Minibinder mutations against ribosomal protein uS9

The target was small ribosomal subunit protein uS9 from Borreliella afzelii.

Target sequence: MKKSNFSNVNLSMGTGRRKSSVARVYIREGSGNIKVNNRDFDSYIQLENLRTMALSPLVLTNTLGKYDLYINVYGGGISGQSGAIRHGISRALFELDESNKMILRSNGFLTRDSRKVERKKFGQKKARKSFQFSKR

Starting binder sequence: ENYLMDEEGYENLAKSMEALSKTVPPEMVALVGVFLFLMAANPEEEDPSLEQFNAILNRFRRYQAENGVELSSESVAKGFIEFVEEVEEESAQQ

In silico complex, binder last:
């Protein structure tokens, strides 16, 4: 049960908020263990959809499974807490590595409120081409 | 329901789906894709409800079955983009 020495060293931290929920997220060296309020992530958030919403920043930055996360979350219901966790993870990932900024910001993960798109939508769907997964 | 993205929203979704297709299993591509689409199509709303999430996920599962989308991450990502284009076309005809 004893971990070696370095388990309490935080690589980064992020605070997330959603409605009345607040999450504090700590990123540490590790192998992908995620704890929420001292419980396993899967035990704390049981619905697959809420898990997906909370973990999306890790998935998009290709960091899922690469770090241990320790999360304290309070307030609100489980849906709000999942959003707060998502926001906190995103801010911690941004602090950890600024190269994460573009994908997190473009998907609206760095803001705590509803996203505001400050643009007028005139043209129709012009860029509706197949995107490239590999060279065509 | 009205699911319309502006040009930037669609482009960001497509780039994200391409990245996911290279890094995560097909099940995760679909789940994250549904979430990202709902966020992009409703930028002024709060996070999608579980009901909205499940509704779109179920519609995509039907689309996969009807169109024979293979269960590789690339095929799922491409199929999802085609699916959201159909959803947008249906919404635009309202």
């Amino acid at each position: 049960m004893k971990k070696s020495n370095f388990s309490n060293v935080n690589l980064s931290m992020g605070t997330g908020r959603r409605k009345s929920s607040v999450a504090r997220v700590y990123i540490r060296e590790g192998s992908g263990n995620i704890k929420v309020n001292n419980r396993d992530f899967d035990s704390y958030i049981q619905l697959e959809n809420l898990r997906t919403m909370a973990l999306s920043p890790l998935v998009l930055t290709n960091t899922l499974g690469k770090y241990d996360l320790y999360i304290n979350v309070y307030g609100g219901g489980i849906s709000g807490q999942s959003g707060a966790i998502r926001h906190g993870i995103s801010r911690a990932l941004f602090e950890l590595d600024e190269s994460n900024k573009m994908i997190l910001r473009s998907n609206g993960f760095l803001t705590r409120d509803s996203r505001k798109v400050e643009r007028k939508k005139f043209g129709q769907k012009k860029a509706r081409k197949s995107f490239q997964f590999s060279k065509r | 329901e009205n699911y319309l993205m502006d040009e930037e929203g669609y482009e960001n979704l497509a780039k994200s789906m391409e990245a996911l297709s290279k890094t995560v299993p097909p099940e995760m591509v679909a789940l994250v894709g549904v979430f990202l689409f709902l966020m992009a199509a409703n930028p002024e709303e709060e996070d999608p409800s579980l009901e909205q999430f499940n509704a779109i996920l179920n519609r995509f599962r039907r689309y996969q079955a009807e169109n024979g989308v293979e269960l590789s991450s690339e095929s799922v990502a491409k199929g999802f983009i085609e699916f959201v284009e159909e959803v947008e076309e249906e919404s635009a005809q309202q």

Every structure here was predicted, and every binding outcome was computed from those structures rather than measured.

Round 1. L20Y, in binder helix 1, was predicted to impair binding severely. Leu20 had rested against the target's Val59 and Leu60, whereas the tyrosine variant could not be placed reliably on the target. The larger, hydroxyl-bearing ring may not have fitted this hydrophobic patch. The starting design remained the baseline.

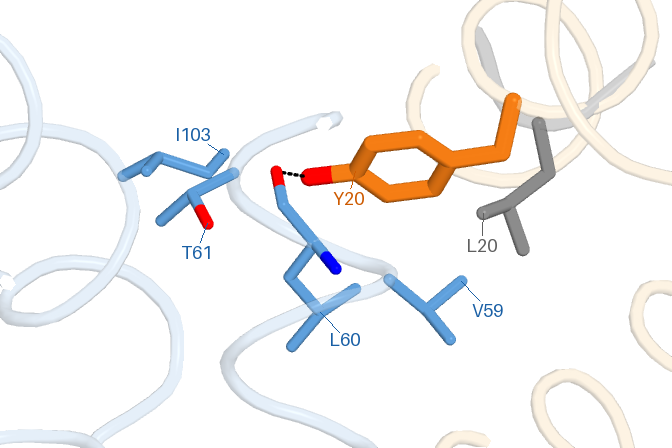
L20Y near target Val59, Leu60, Thr61 and Ile103, with the old binder overlaid on the new pose (old side chain gray, new orange, target residues blue). Only one of the repeated predictions is pictured each time, with dashes for its possible hydrogen bonds; the description keeps to bonds found in a majority of the models.

Round 2. F35E, in helix 2, was predicted to be tolerated, with no clear gain. Phe35 had contacted target Met53, Ser56, Arg86 and Phe109. In a shifted pose, glutamate kept the Met53 contact and formed a salt bridge with Arg86, which may have compensated for the lost aromatic surface. The baseline kept Phe35.

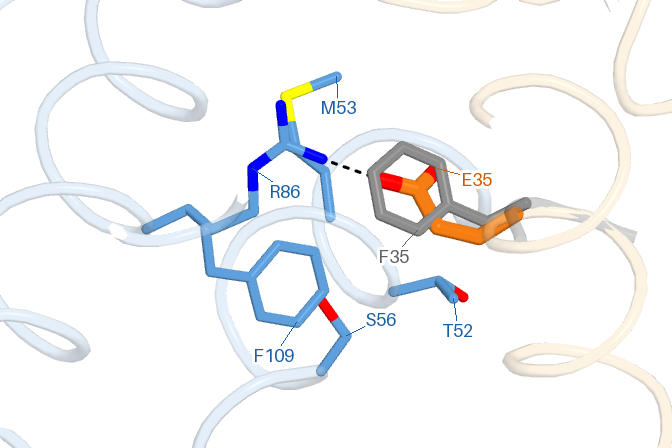
F35E among target Thr52, Met53, Ser56, Arg86 and Phe109.

Round 3. With L4E/Y10F/A19K, the modelled interaction got stronger. In helix 1, Ala19 had lacked a stable partner, but lysine reached target Leu60, Thr61 and Ile103, plausibly using its long hydrocarbon stem. The pose moved, and Phe10 did not hold the contact that Tyr10 had made with target Arg128. Glu4, in the N-terminal loop, only grazed target Lys126. The added packing at position 19 offered an explanation, though no mutation was tested alone. All three entered the baseline.

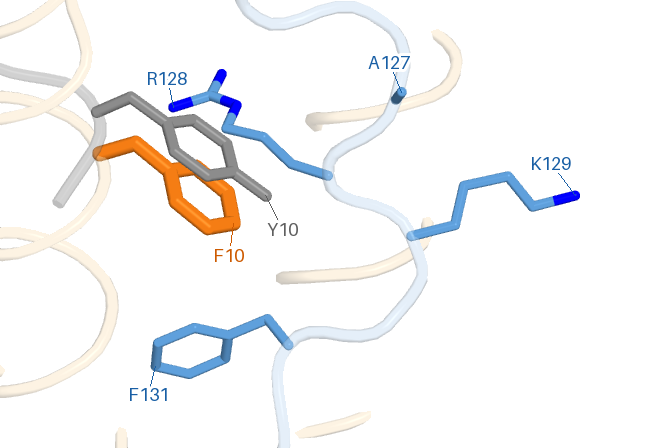
Y10F beside target Ala127, Arg128, Lys129 and Phe131.

Round 4. V24T/L31K/V87L was predicted to boost binding. In helix 2, Leu31 had lain against the target's acidic Glu48; lysine formed a salt bridge with it and also touched target Thr52. Loop residue 24 stayed against target Val59, and position 87 in helix 4 remained off the interface. The charge pairing made chemical sense, but the pose also shifted, and the gain could not be assigned to one mutation. The set was carried forward.

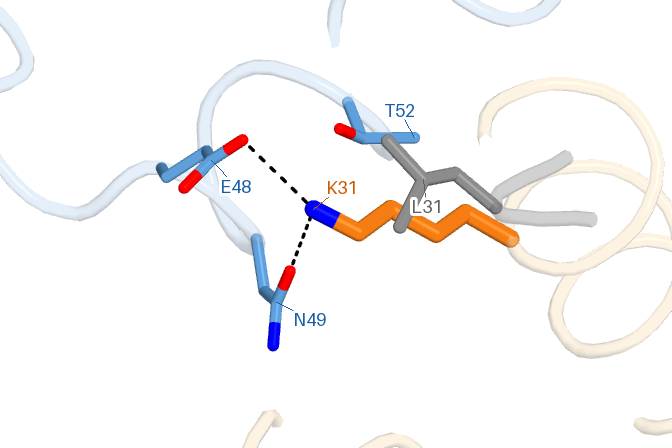
L31K with target Glu48, Asn49 and Thr52.

Round 5. F80L, in helix 4, was computed to be favorable and joined the baseline. Neither side chain made lasting contact with the target. The binder settled differently, bringing its Leu50 against the target's Leu50 and losing a backbone hydrogen bond from its Pro43 to target Arg115. Altered packing within the binder may have been responsible, but the contacts gave no direct explanation.

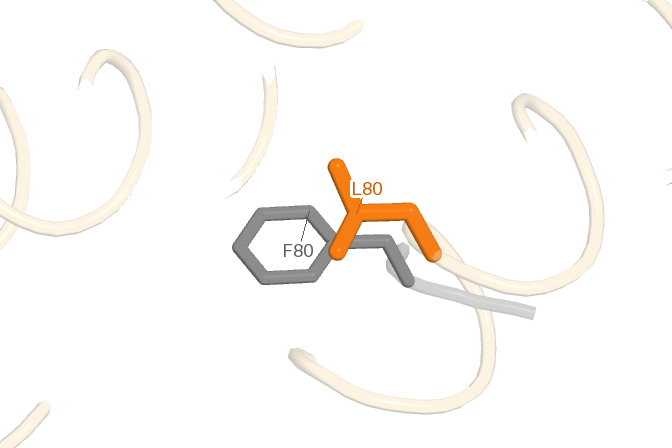
F80L, with no target residue near enough to show.

Round 6. E1Q left predicted binding about the same and was not kept. The N-terminal residue had no stable target partner with or without its charge. Elsewhere, binder Glu4 gained a salt bridge to target Lys125, while helix 1 lost contacts with target Val59, Thr61 and Asn62.

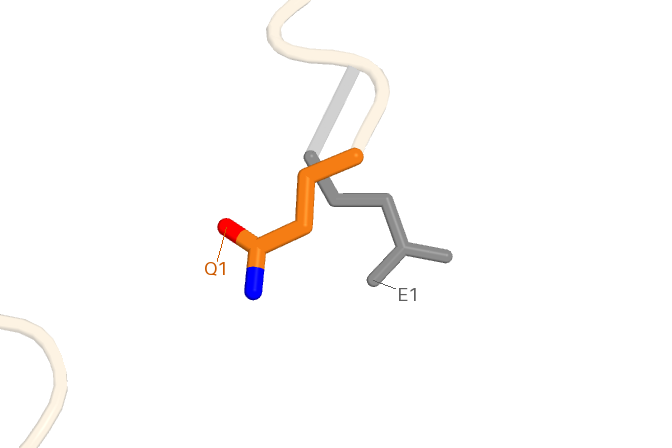
E1Q, with no target residue within drawing range.

Round 7. N2E was computed to be neutral, so the baseline stood. Neither asparagine nor glutamate engaged the target from this loop position. As the pose shifted, binder Glu4 again paired with target Lys125, and the contact between the two chains' Leu50 residues disappeared. Extra negative charge at the tip of the chain seemed to offer little.

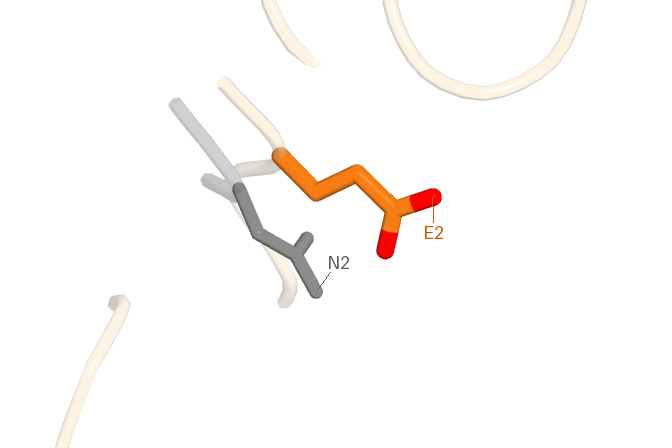
N2E, shown without target residues because none lies close.

Round 8. The modelled interaction got weaker with F10W/N12H/K78N, and the set was dropped. In the baseline, Phe10 by now lay against target Arg128 and Phe131, and tryptophan did likewise. His12, also in helix 1, preserved Asn12's hydrogen bond to the backbone of target Ser106. In helix 4, Asn78 touched target Phe133 as lysine had. The pose changed, but each mutated position kept its partners, leaving the loss unexplained.

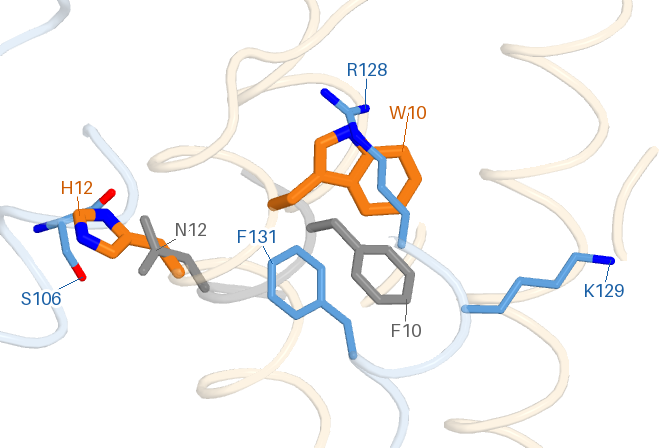
N12H and F10W near target Ser106, Arg128, Lys129 and Phe131.

Round 9. M17T/M39Q/K78N was predicted to diminish binding and was discarded. Met39 in helix 2 had covered target Gly108 and Phe109; glutamine instead hydrogen-bonded to the backbone of target Asn107. Thr17 in helix 1 and Asn78 both stayed against target Phe133, the latter adding a hydrogen bond to its backbone. Polar bonds may have been a poor exchange for nonpolar packing on aromatic rings. K78N had now appeared in two unfavorable sets, which made it suspect without isolating its effect.

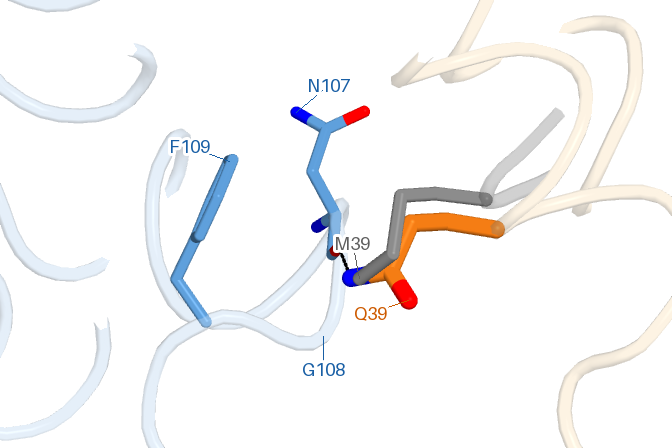
M39Q beside target Asn107, Gly108 and Phe109.

Round 10. K31S made little difference to predicted binding. Serine gave up the salt bridge to target Glu48 and only brushed target Thr52. This suggested that the bridge gained in round 4 was dispensable, although a new one between binder Glu4 and target Lys125 may have offset its loss in the shifted pose. Lys31 stayed in the baseline.

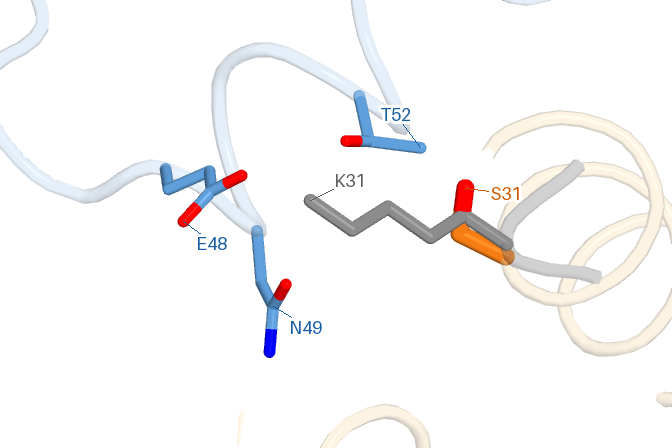
K31S with target Glu48, Asn49 and Thr52.

Round 11. For E7D/K31M/E74L, the modelled interaction held roughly level. Glu7 in helix 1 had only skimmed the target, whereas aspartate formed a salt bridge with target Arg128 and hydrogen bonds to the backbone of Gln124 and Lys125. Met31 kept target Thr52 but lost the charge pair with Glu48, and Leu74 in helix 4 met target Phe133 more lightly than glutamate had. Gains and losses may have cancelled, and the baseline was unchanged.

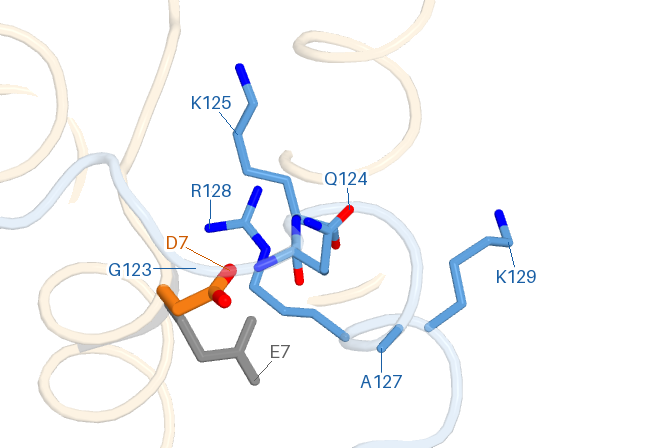
E7D among target Gly123, Gln124, Lys125, Ala127, Arg128 and Lys129.

Round 12. N12T/L20A/K31N was predicted to be tolerated, without an advantage, and was not adopted. Thr12 still touched target Ser106 but lost the hydrogen bond to its backbone. Ala20 made only faint contact with target Val59 and Asn62, and Asn31 replaced the salt bridge to target Glu48 with a hydrogen bond. Beside round 1, this suggested that position 20 accepted a smaller side chain more readily than a bulkier one, though new polar contacts from the binder's N-terminal loop could have masked a cost.

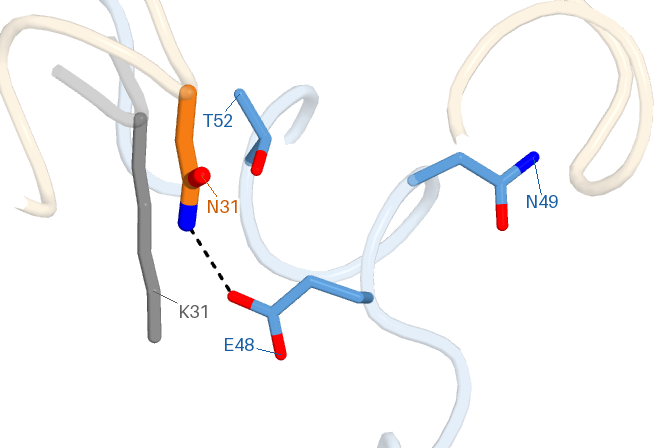
K31N with target Glu48, Asn49 and Thr52.

Round 13. Computed binding was essentially unchanged by T23K, in helix 1. Lysine lay against target Asn62 just as threonine had and found no charged partner, so its added length and charge apparently contributed little. The baseline retained Thr23.

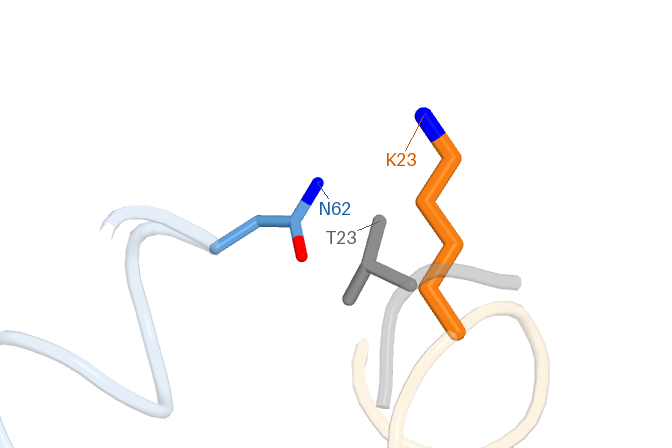
T23K next to target Asn62.

Round 14. A14Y/K19W/P43Q came out neutral in the prediction and was not carried forward. In helix 1, Tyr14 kept alanine's contact with target Phe131 and added hydrogen bonds to the backbone of Ser130 and Gln132. Trp19 stayed on target Ile103, lost Thr61 and hydrogen-bonded to the backbone of Leu60. Loop residue 43 traded a glancing contact with target Val117 for one with Arg119. Why the new bonds brought no net benefit was unclear.

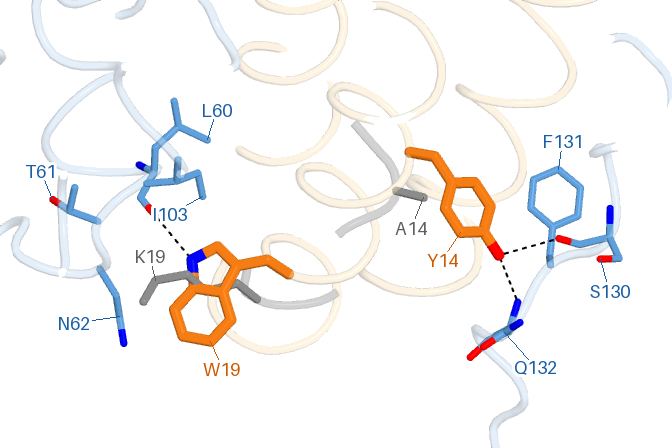
K19W and A14Y with target Leu60, Thr61, Ile103, Ser130, Phe131 and Gln132.

Round 15. M5L/L36N/E44D was predicted to be severely damaging and was rejected. Leu36 in helix 2 had nestled among target Leu60, Asn107 and Phe109, of which asparagine retained only Phe109. In the shifted pose, binder Ser16 also lost its hydrogen bond to target Asn107, and binder Met39 left Phe109. The loop mutations looked milder: Leu5 kept the backbone hydrogen bond to target Arg128, and residue 44 remained peripheral. A polar amide in a largely hydrophobic site was the likeliest cause, though L36N was not tested alone.

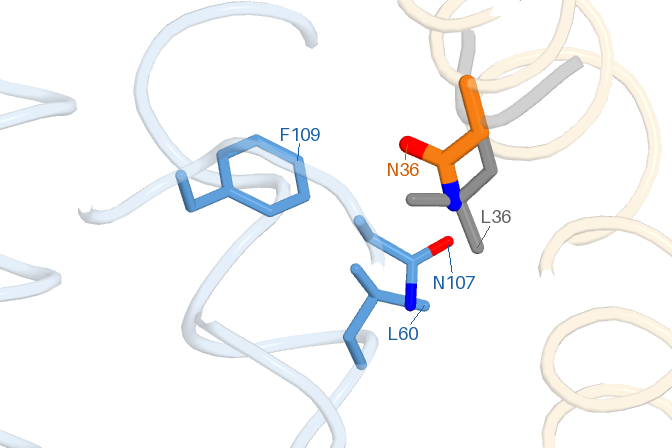
L36N among target Leu60, Asn107 and Phe109.

The best design was the baseline established in round 5, carrying L4E/Y10F/A19K/V24T/L31K/F80L/V87L. Its modelled interaction was far stronger than that of the starting design, and its interface was predicted with confidence.

Final binder sequence: ENYEMDEEGFENLAKSMEKLSKTTPPEMVAKVGVFLFLMAANPEEEDPSLEQFNAILNRFRRYQAENGVELSSESVAKGLIEFVEELEEESAQQ

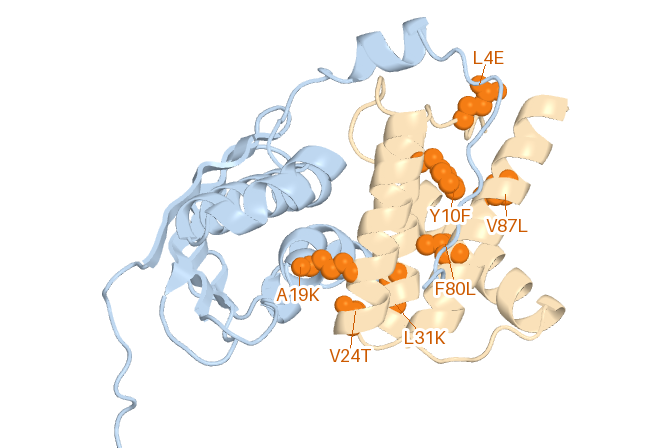
The whole final complex, with the target pale blue, the binder pale orange and side chains that differ from the start as orange spheres.

Against this target, the predictions favored a nonpolar face on binder helices 1 and 2. Leu20, Met28, Val32, Leu36 and Met39 together covered target Val59, Leu60 and Phe109, while the binder's long Lys19 reached Thr61 and Ile103. In a second patch, binder Phe10 and Ala14 met target Phe131, and binder Met17, Glu18, Glu74, Ala77 and Lys78 surrounded Phe133. Away from the interface, leucine was preferred to phenylalanine at binder position 80, the only gain traced to a single mutation.

Polar contacts completed the favored interface. Binder Asn12, Ser16 and Asn54 hydrogen-bonded to target Ser106, Asn107 and Asn49, respectively. Acidic binder residues met basic target ones: Glu46 with Lys19, Asp47 with Arg18 and Arg86, and Glu88 with Arg128. Binder position 35 accepted phenylalanine or glutamate, and position 31 accepted serine or, alongside other mutations, methionine or asparagine in place of lysine.

The predictions argued most clearly against tyrosine at binder position 20. With less certainty, because the mutations came in sets, they also disfavored polar replacements for Leu36, Met39 and Met17, and asparagine at position 78. Preserving hydrophobic fit appeared to matter more than adding hydrogen bonds or salt bridges around it.